# Nanobody design against a Pseudomonas DUF1652 protein

The target was a DUF1652 domain-containing protein from an unclassified Pseudomonas, and the sequence used may represent just one domain.

Target sequence: MFLSALELRNIIESSFLPKRCQCSLSPDLKMTVKVFAEDGTDTLDLLRTDIDAQHLNSCREIHELIAGLRSDLYHHHGENEHHEVLGKAL

The site was a largely helical surface combining hydrophobic residues, such as Ile11 and Ile62, with polar ones, such as Asn10, His63 and Arg70. The loop residues Leu3 and Leu17 also lay within it.

Starting nanobody: QVQLQESGGGLVQAGGSLRLSCAVSGITLPIPLSYWYRQAPGKQRELVAIISINGVAAYADSAKGRFTISRDNTKNTVYLQMDNLKPEDTAVYYCNALTSRGEYWGQGTQVTVSS

A model of the two together, with the target as the first chain:
């Protein structure tokens, strides 16, 4: 793999802060990502399984995974479906 | 409000070095995840490097071995050290901060590498 299992989990779990995220990786390089509600419970806002970590071999692929997970998170929680990533300079 | 300010760009000769900084304000926690991007004239924006809150880094092939992303959590600042610069590295460099609540961009800093 491009990154160690620990490094990959760290990047993925960090990408959802302040929401709690648990990323686990099986021996066959299948990844599960859980993103929890911010209400202090174990309620999941997002669950994705069977992610193929074997093909995360560049920072672009990692970024694309994160972007996809964020898109899924927004669709599951009633945010606008036309949600755009906007740059801001203030 | 969250604000990102890049600095450290400029004109440098090939083989030289620059250190870019991205100062982040308006957040109560350290930056969860940050990227450096660049965009050369007439080209698509290119992801250069990623860094997590704990300092775990990943690099695009074009940057590996020459660029180093780092961060200082006490200053909420992310850096891009660029060594052995080439004319092909000429671009506007943008930093980015990504959270579950939104993605924030700076205005960019110009890097120009002369031969």
């Amino acid at each position: 793999m491009f990154l160690s299992a620990l490094e990959l989990r760290n990047i993925i779990e960090s990408s959802f802060l302040p929401k709690r995220c648990q990323c686990s990786l099986s021996p066959d390089l299948k990844m599960t990502v859980k993103v929890f509600a911010e209400d202090g419970t174990d309620t999941l806002d997002l669950l994705r399984t069977d992610i193929d970590a074997q093909h995360l071999n560049s920072c672009r692929e990692i970024h694309e995974l994160i972007a996809g997970l964020r898109s899924d998170l927004y669709h599951h929680h009633g945010e606008n479906e036309h949600h755009e990533v906007l740059g801001k300079a203030l | 409000q969250v604000q990102l300010q890049e600095s450290g760009g400029g004109l440098v000769q090939a083989g030289g070095s620059l250190r870019l900084s991205c100062a982040v304000s308006g957040i109560t926690l350290p930056i969860p995840l940050s990227y450096w991007y660049r965009q050369a004239p007439g080209k698509q924006r290119e992801l250069v490097a990623i860094i997590s809150i704990n300092g775990v880094a990943a690099y695009a092939d074009s940057a590996k071995g020459r660029f180093t992303i780092s961060r200082d959590n006490t200053k909420n600042t992310v850096y891009l050290q660029m060594d052995n610069l080439k004319p092909e590295d000429t671009a506007v460099y943008y930093c980015n901060a990504l959270t579950s609540r939104g993605e924030y961009w700076g205005q960019g800093t110009q890097v120009t590498v002369s031969s």

Numbering runs sequentially along each chain and follows no antibody scheme. All three of the nanobody's binding loops (CDR1, CDR2 and CDR3) met the target, as did framework residues Tyr37 and Leu47. The structures and binding effects here were computed, and only experiments could confirm them.

A script chose the replacements, all in the nanobody. Each design was built on and compared with the baseline, the best design up to that point.

## 1. Y59F

Y59F in CDR2 was predicted to bind better. Both rings only grazed target Phe2 and Cys59, so the contacts did not explain why removing the hydroxyl mattered. This design became the baseline.

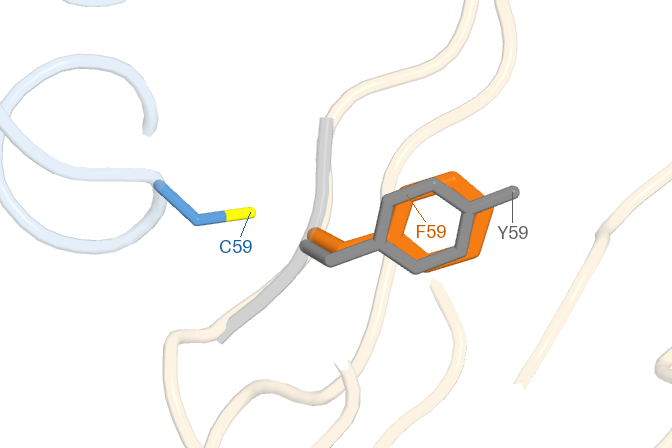
Y59F beside target Cys59, with the old side chain gray, the new one orange and target residues blue, as in all close-ups. These views use one predicted model apiece and draw its polar contacts as dashes; the discussion ignores those that don't recur across predictions.

## 2. L33D, S100H

Together, L33D in CDR1 and S100H in CDR3 were expected to hurt badly. No reliable pose emerged. Leu33 had rested against target Ser15, while Ser100 had only brushed target Leu17, Pro18 and Tyr74. Burying a charge in place of leucine may have been costly, but the two effects could not be separated.

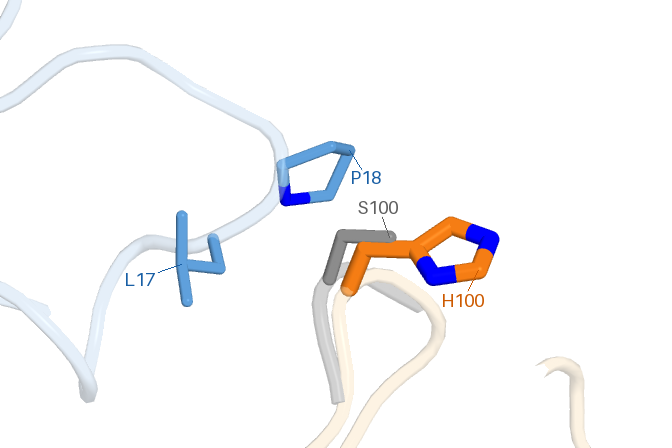
S100H near target Leu17 and Pro18, with the variant laid onto the baseline pose.

## 3. I50S, F59L, L98F, G102S

With I50S and F59L in CDR2 and L98F and G102S in CDR3, predicted binding was greatly reduced. The nanobody could not be placed with confidence. Ile50 had packed against target Cys59 and Ile62, and Leu98 against target Arg70; the other two positions had made little contact. Serine at 50 may have given up useful hydrophobic surface, and phenylalanine at 98 may have been too bulky.

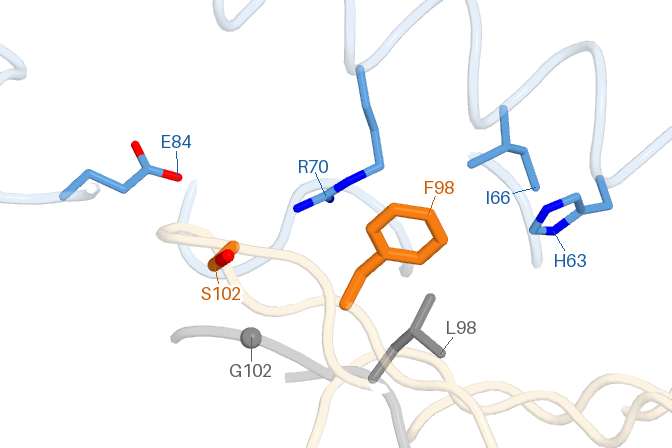
L98F and G102S with target His63, Ile66, Arg70 and Glu84.

## 4. L33Y, S52A, F59Y, S100F

The design carrying L33Y, S52A, F59Y and S100F was predicted to bind worse. The pose shifted. Tyr33 kept target Ser15, reached target Ile66 and hydrogen-bonded to target His63, while the backbone of Phe100 bonded to target Tyr74. However, Ala52 lacked the hydroxyl that had linked Ser52 to target Asn10, and nanobody Tyr37 lost its bond to target His63. These losses, along with undoing design 1, may have outweighed the gains.

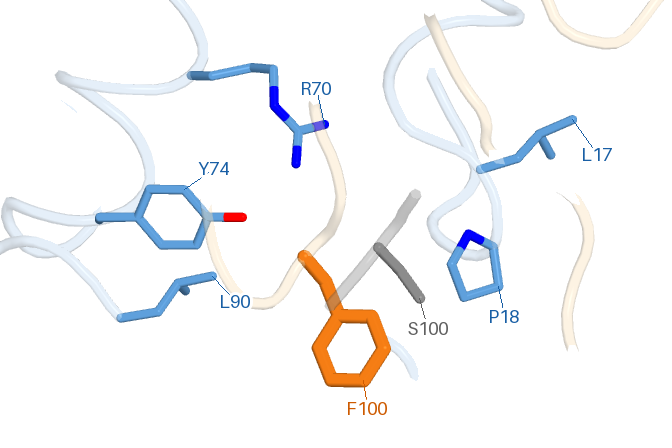
S100F among target Leu17, Pro18, Arg70, Tyr74 and Leu90.

## 5. N54Y, E103W

Predicted binding was greatly improved by N54Y in CDR2 and E103W in CDR3. Tyr54 lay against target Asn10, as asparagine had. Glu103 had made no lasting contact, whereas Trp103 packed against target His63, Ile66, Glu81 and His83 and formed backbone-to-backbone hydrogen bonds with target His82 and Glu84.

The broad indole ring appeared well suited to bridging the helix and the target's C-terminal tail, although neither replacement was tested alone. Elsewhere, nanobody Tyr35 took over from Tyr37 in bonding to target His63, and framework Arg45 reached target Leu86. Both replacements entered the baseline.

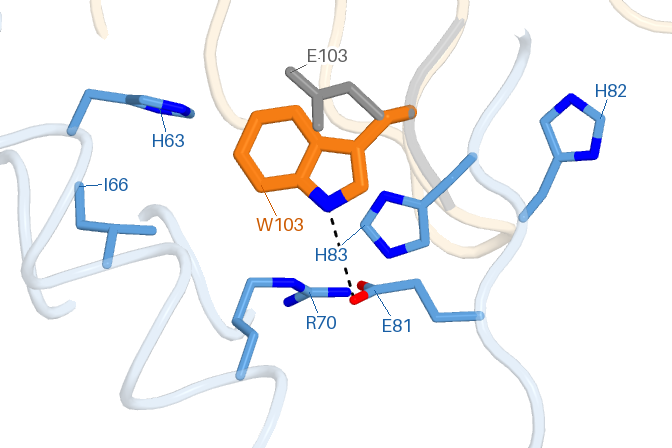
E103W with target His63, Ile66, Arg70, Glu81, His82 and His83, the old binder laid onto the new pose.

## 6. Y35R, V56I, L98I, G102F

Combining Y35R, V56I, L98I and G102F was expected to hurt severely. The model found no dependable pose. Arginine removed the CDR1 tyrosine that had packed on and bonded to target His63, a plausible cause. The isoleucines also reshaped contacts, at 56 with target Glu7, Asn10 and Ile11 and at 98 with target Ser15 and Arg70, while Phe102 added bulk near the target's tail.

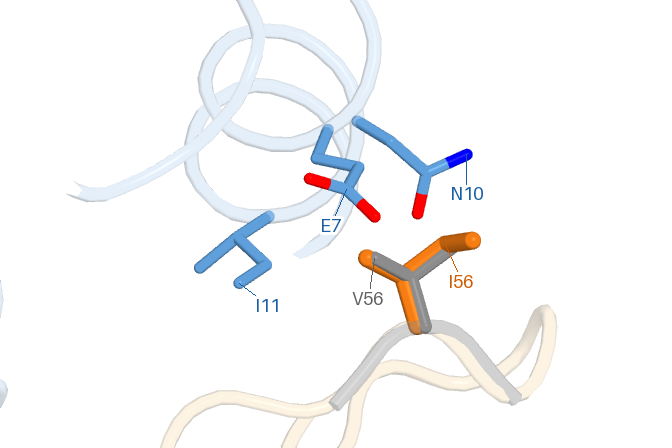
V56I beside target Glu7, Asn10 and Ile11.

## 7. P32F, Y35H, A58R, Y104H

P32F, Y35H, A58R and Y104H gave a design predicted to bind far worse. Its placement was uncertain. In the baseline, Pro32 had touched target Leu17, Tyr35 target His63, and Tyr104 target His82. Ala58 had sat against target Phe2 and Leu3, a hydrophobic spot that might poorly accommodate a long, charged arginine. No single cause could be identified.

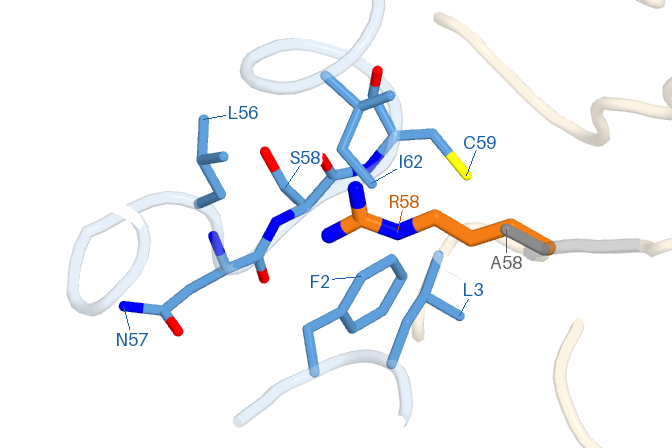
A58R near target Phe2, Leu3, Cys59 and Ile62, with the variant laid onto the baseline pose.

## 8. L33Y, Y54Q

Predicted binding was sharply reduced with L33Y and Y54Q. No convincing complex was obtained. Leu33 had fitted against target Ile11 and Ser15, and Tyr54 against target Asn10. A larger residue at 33 may have disturbed the fit, or flexible glutamine may have been a poor substitute for a flat ring.

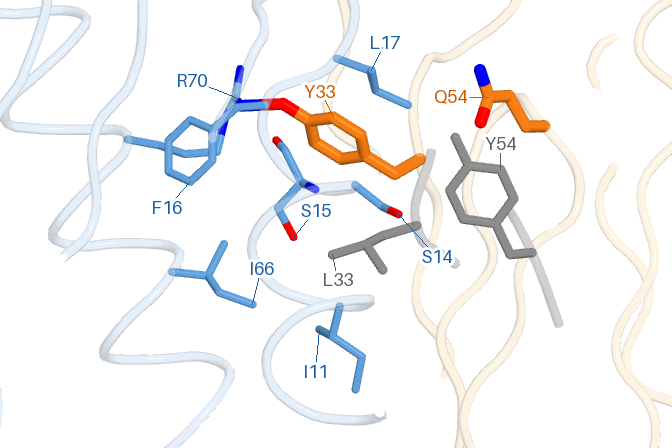
L33Y and Y54Q with target Ile11, Ser14, Ser15, Phe16, Leu17, Ile66 and Arg70.

## 9. S100V

S100V left predicted binding essentially unchanged. Valine packed against target Pro18, which serine had scarcely reached, but this small hydrophobic contact brought no clear benefit. The baseline kept Ser100.

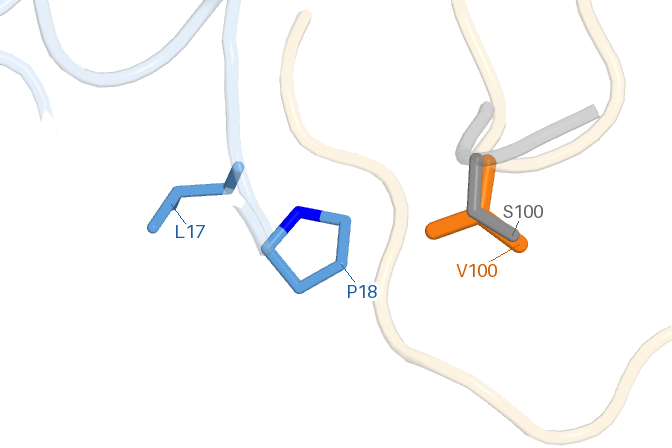
S100V beside target Leu17 and Pro18.

## 10. Y35L, V56Y

The pair Y35L and V56Y was predicted to bind much worse. Leu35 still touched target His63 but could not hydrogen-bond to it, and nanobody Tyr37 resumed that role. Tyr56 kept target Glu7 and Asn10 but lost target Ile11, as did nanobody Leu33. Both the missing Tyr35 bond and the altered hydrophobic packing could have contributed.

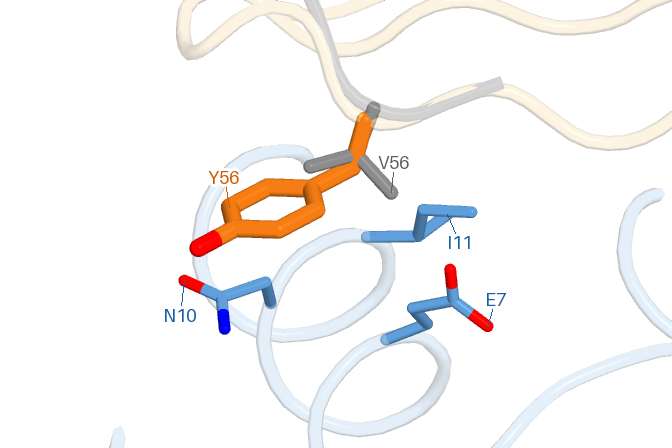
V56Y against target Glu7, Asn10 and Ile11.

## 11. P32S, L33F, S52I, Y54T

A large reduction in predicted binding followed P32S, L33F, S52I and Y54T. The nanobody shifted. Ser32 left target Leu17 and bonded to target Ser14 and the Ile11 backbone, while Phe33 packed on target Ile11, Cys59 and Ile62. Thr54 stayed on target Asn10, but Ile52 could not keep serine's bond to that residue. Nanobody Tyr35 also lost its bond to target His63. The new contacts apparently did not compensate.

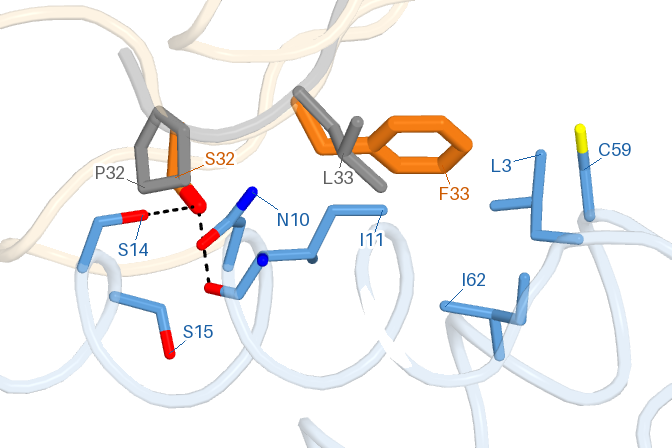
L33F and P32S near target Ile11, Ser14, Ser15, Cys59 and Ile62, the old binder laid onto the new pose.

## 12. Y104F

Y104F in CDR3 was expected to make little difference. Either ring packed against target His82, suggesting that the hydroxyl was dispensable here. The baseline retained tyrosine.

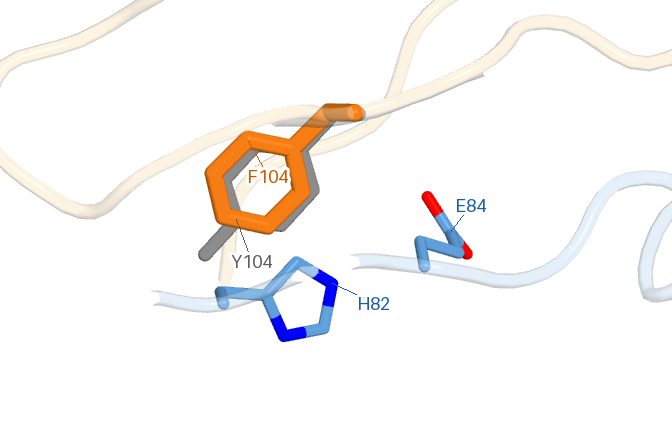
Y104F beside target His82 and Glu84.

## 13. Y35I, R101N

Y35I with R101N was expected to hurt substantially. No trustworthy pose was found. Isoleucine offered neither the ring nor the hydroxyl that Tyr35 had presented to target His63. Arg101 had bonded to target His82 through its backbone, which asparagine could in principle also do, making position 35 the likelier cause.

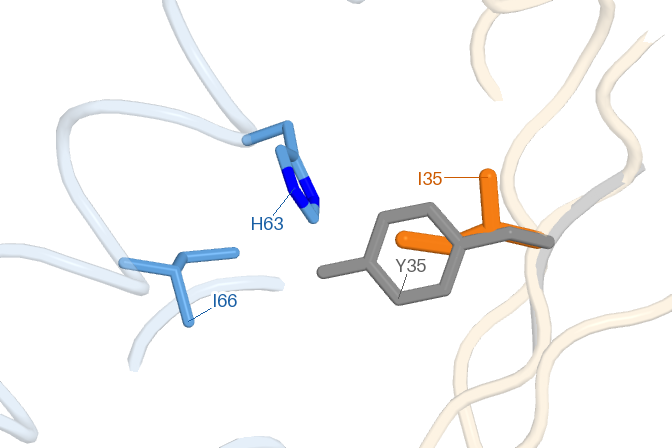
Y35I near target His63 and Ile66.

## 14. F59L, S100V, R101N, Y104W

With F59L, S100V, R101N and Y104W, the nanobody was predicted to bind better. Leu59 stayed at the margin by target Cys59, and Val100 packed on target Pro18, as in design 9. Asn101 preserved the backbone bond to target His82, and Trp104 packed on that histidine as tyrosine had. Nanobody Trp103 lost its backbone bond to target Glu84, and Ala58 lost target Phe2.

The contacts did not clearly explain the gain, though tolerance of Asn101 strengthened the case against Y35I in design 13. All four replacements were carried into the baseline.

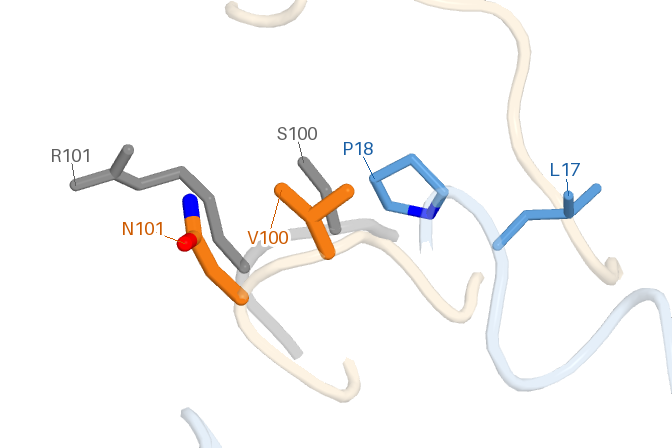
S100V and R101N with target Leu17 and Pro18.

## 15. Y35R, S52D, Y54R, L59M

Y35R, S52D, Y54R and L59M greatly reduced predicted binding. The nanobody adopted a different pose, in which Arg35 and Met59 had no stable contacts and Asp52 only skimmed target Asn10. Arg54 exchanged tyrosine's packing on target Asn10 and Leu17 for a salt bridge to target Glu13, but came close to the like charge of target Arg9. Charged residues seemed poor substitutes for the neutral hydrogen-bonding and packing groups.

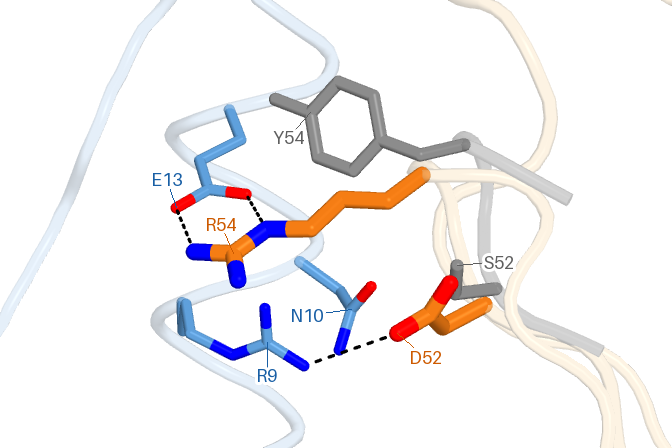
Y54R and S52D near target Arg9, Asn10 and Glu13, the old binder laid onto the new pose.

## 16. L33Y, Y35H, Y54H, L59N

The combination of L33Y, Y35H, Y54H and L59N was predicted to bind worse. His35 packed on target His63 without bonding to it, while Tyr33 supplied a bond and reached target Ile66. His54 bonded to target Asn10, and Asn59 remained peripheral. Nanobody positions 32 and 54 both lost target Leu17, Ala58 lost target Leu3, and Tyr94 lost target Leu86. This lost hydrophobic packing may have outweighed the new polar contacts.

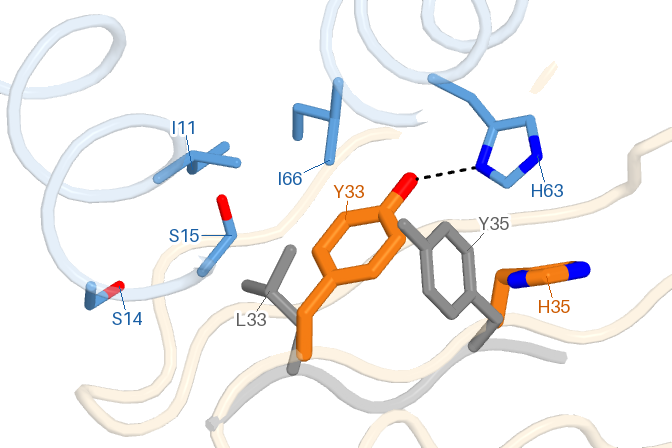
L33Y and Y35H with target Ile11, Ser14, Ser15, His63 and Ile66.

## 17. P32L, V100D, N101R, W104Y

Predicted binding was much reduced by P32L, V100D, N101R and W104Y. In a shifted pose, Leu32 kept target Leu17, but Asp100 lost target Pro18 and Arg101 lacked the backbone bond to target His82. Tyr104 bonded to that histidine and touched target Glu84 and Leu86, while nanobody Trp105 lost its hold on target Glu84. Arg101 and Tyr104 had both served in earlier baselines, so losing the rigid proline or adding a charge at 100 may have mattered more.

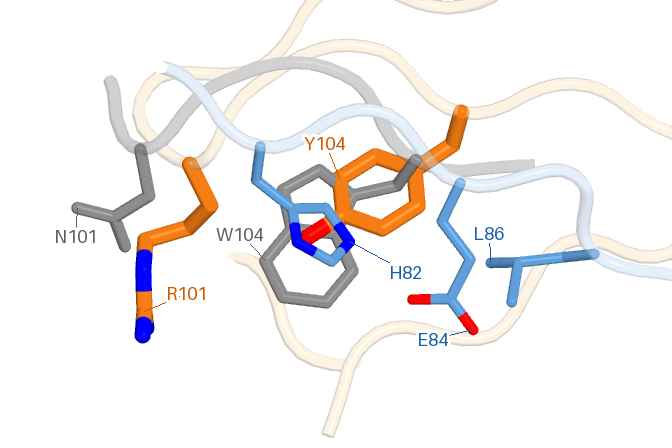
W104Y and N101R beside target His82, Glu84 and Leu86.

## 18. Y35F, Y54F

Y35F and Y54F, each removing only a hydroxyl, were together expected to hurt badly. Phe35 still packed on target His63, but the hydrogen bond passed to nanobody Tyr37. Phe54 kept target Asn10 and lost target Leu17. As in design 10, a bond from Tyr37 did not appear to substitute for one from Tyr35, although position 54 could also have been responsible.

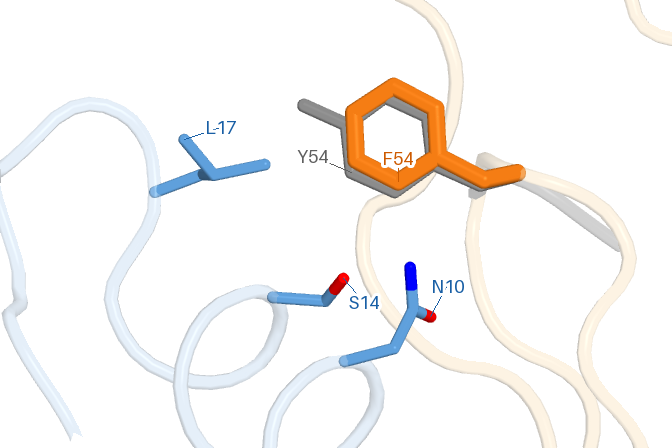
Y54F near target Asn10, Ser14 and Leu17.

## 19. S52T, L59T, N101L, G102E

With S52T, L59T, N101L and G102E, the design was predicted to bind far worse. Thr52 kept the bond to target Asn10 and added packing on target Ser14, while Thr59 stayed marginal. Leu101 lay against target Tyr74, and Glu102 made no steady contact. Nanobody positions 101 and 103 both lost their backbone bonds to target His82, suggesting that CDR3 no longer paired properly with the tail.

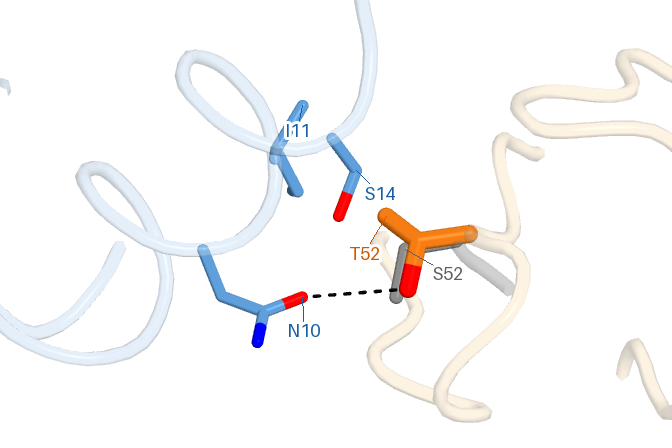
S52T beside target Asn10, Ile11 and Ser14.

## The final design

Design 14 was the best overall. It had a confidently modelled interface and was predicted to bind far better than the starting nanobody, from which it differed by N54Y, Y59L, S100V, R101N, E103W and Y104W.

Final nanobody: QVQLQESGGGLVQAGGSLRLSCAVSGITLPIPLSYWYRQAPGKQRELVAIISIYGVAALADSAKGRFTISRDNTKNTVYLQMDNLKPEDTAVYYCNALTVNGWWWGQGTQVTVSS

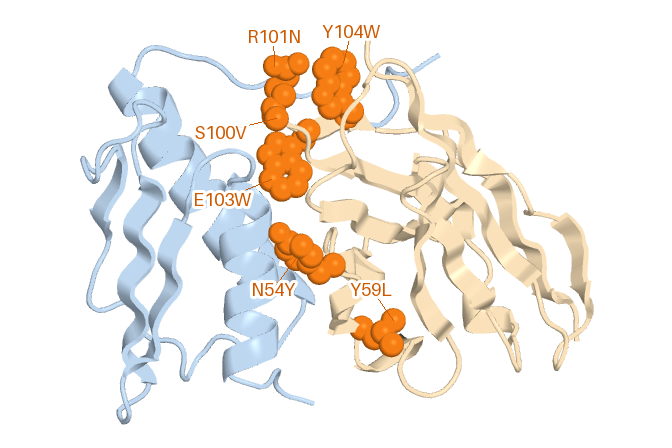
The whole final complex, with the target pale blue, the binder pale orange and side chains that differ from the start as orange spheres.

## What the target wanted from a binder

The predictions favored a CDR3 that engaged both the helical surface and the C-terminal tail. Trp103 lay against target His63, Ile66, Arg70 and His83, and the backbones of nanobody positions 101 and 103 bonded to target His82. An aromatic residue at 104 covered that histidine, while framework Arg45, Tyr94 and Trp105 gathered around target Leu86.

On the helices, the predictions favored tyrosine at 35 for target His63, a small hydroxyl-bearing residue at 52 for target Asn10, and tyrosine at 54 for target Asn10 and Leu17. Compact nonpolar residues completed the fit: Pro32 on target Leu17, Leu33 and Val56 on target Ile11, Leu47 and Ile50 on target Cys59, Ala58 on target Leu3, and Leu98 on target Ser15 and Arg70. Positions 59, 100, 101 and 104 allowed some variation.

The predictions argued against replacing Tyr35, enlarging Leu33, adding charge at the packed CDR1 and CDR2 positions, and giving up Gly102. Every design that did so was predicted to bind worse, though each carried other replacements too, so the individual effects remained inferences.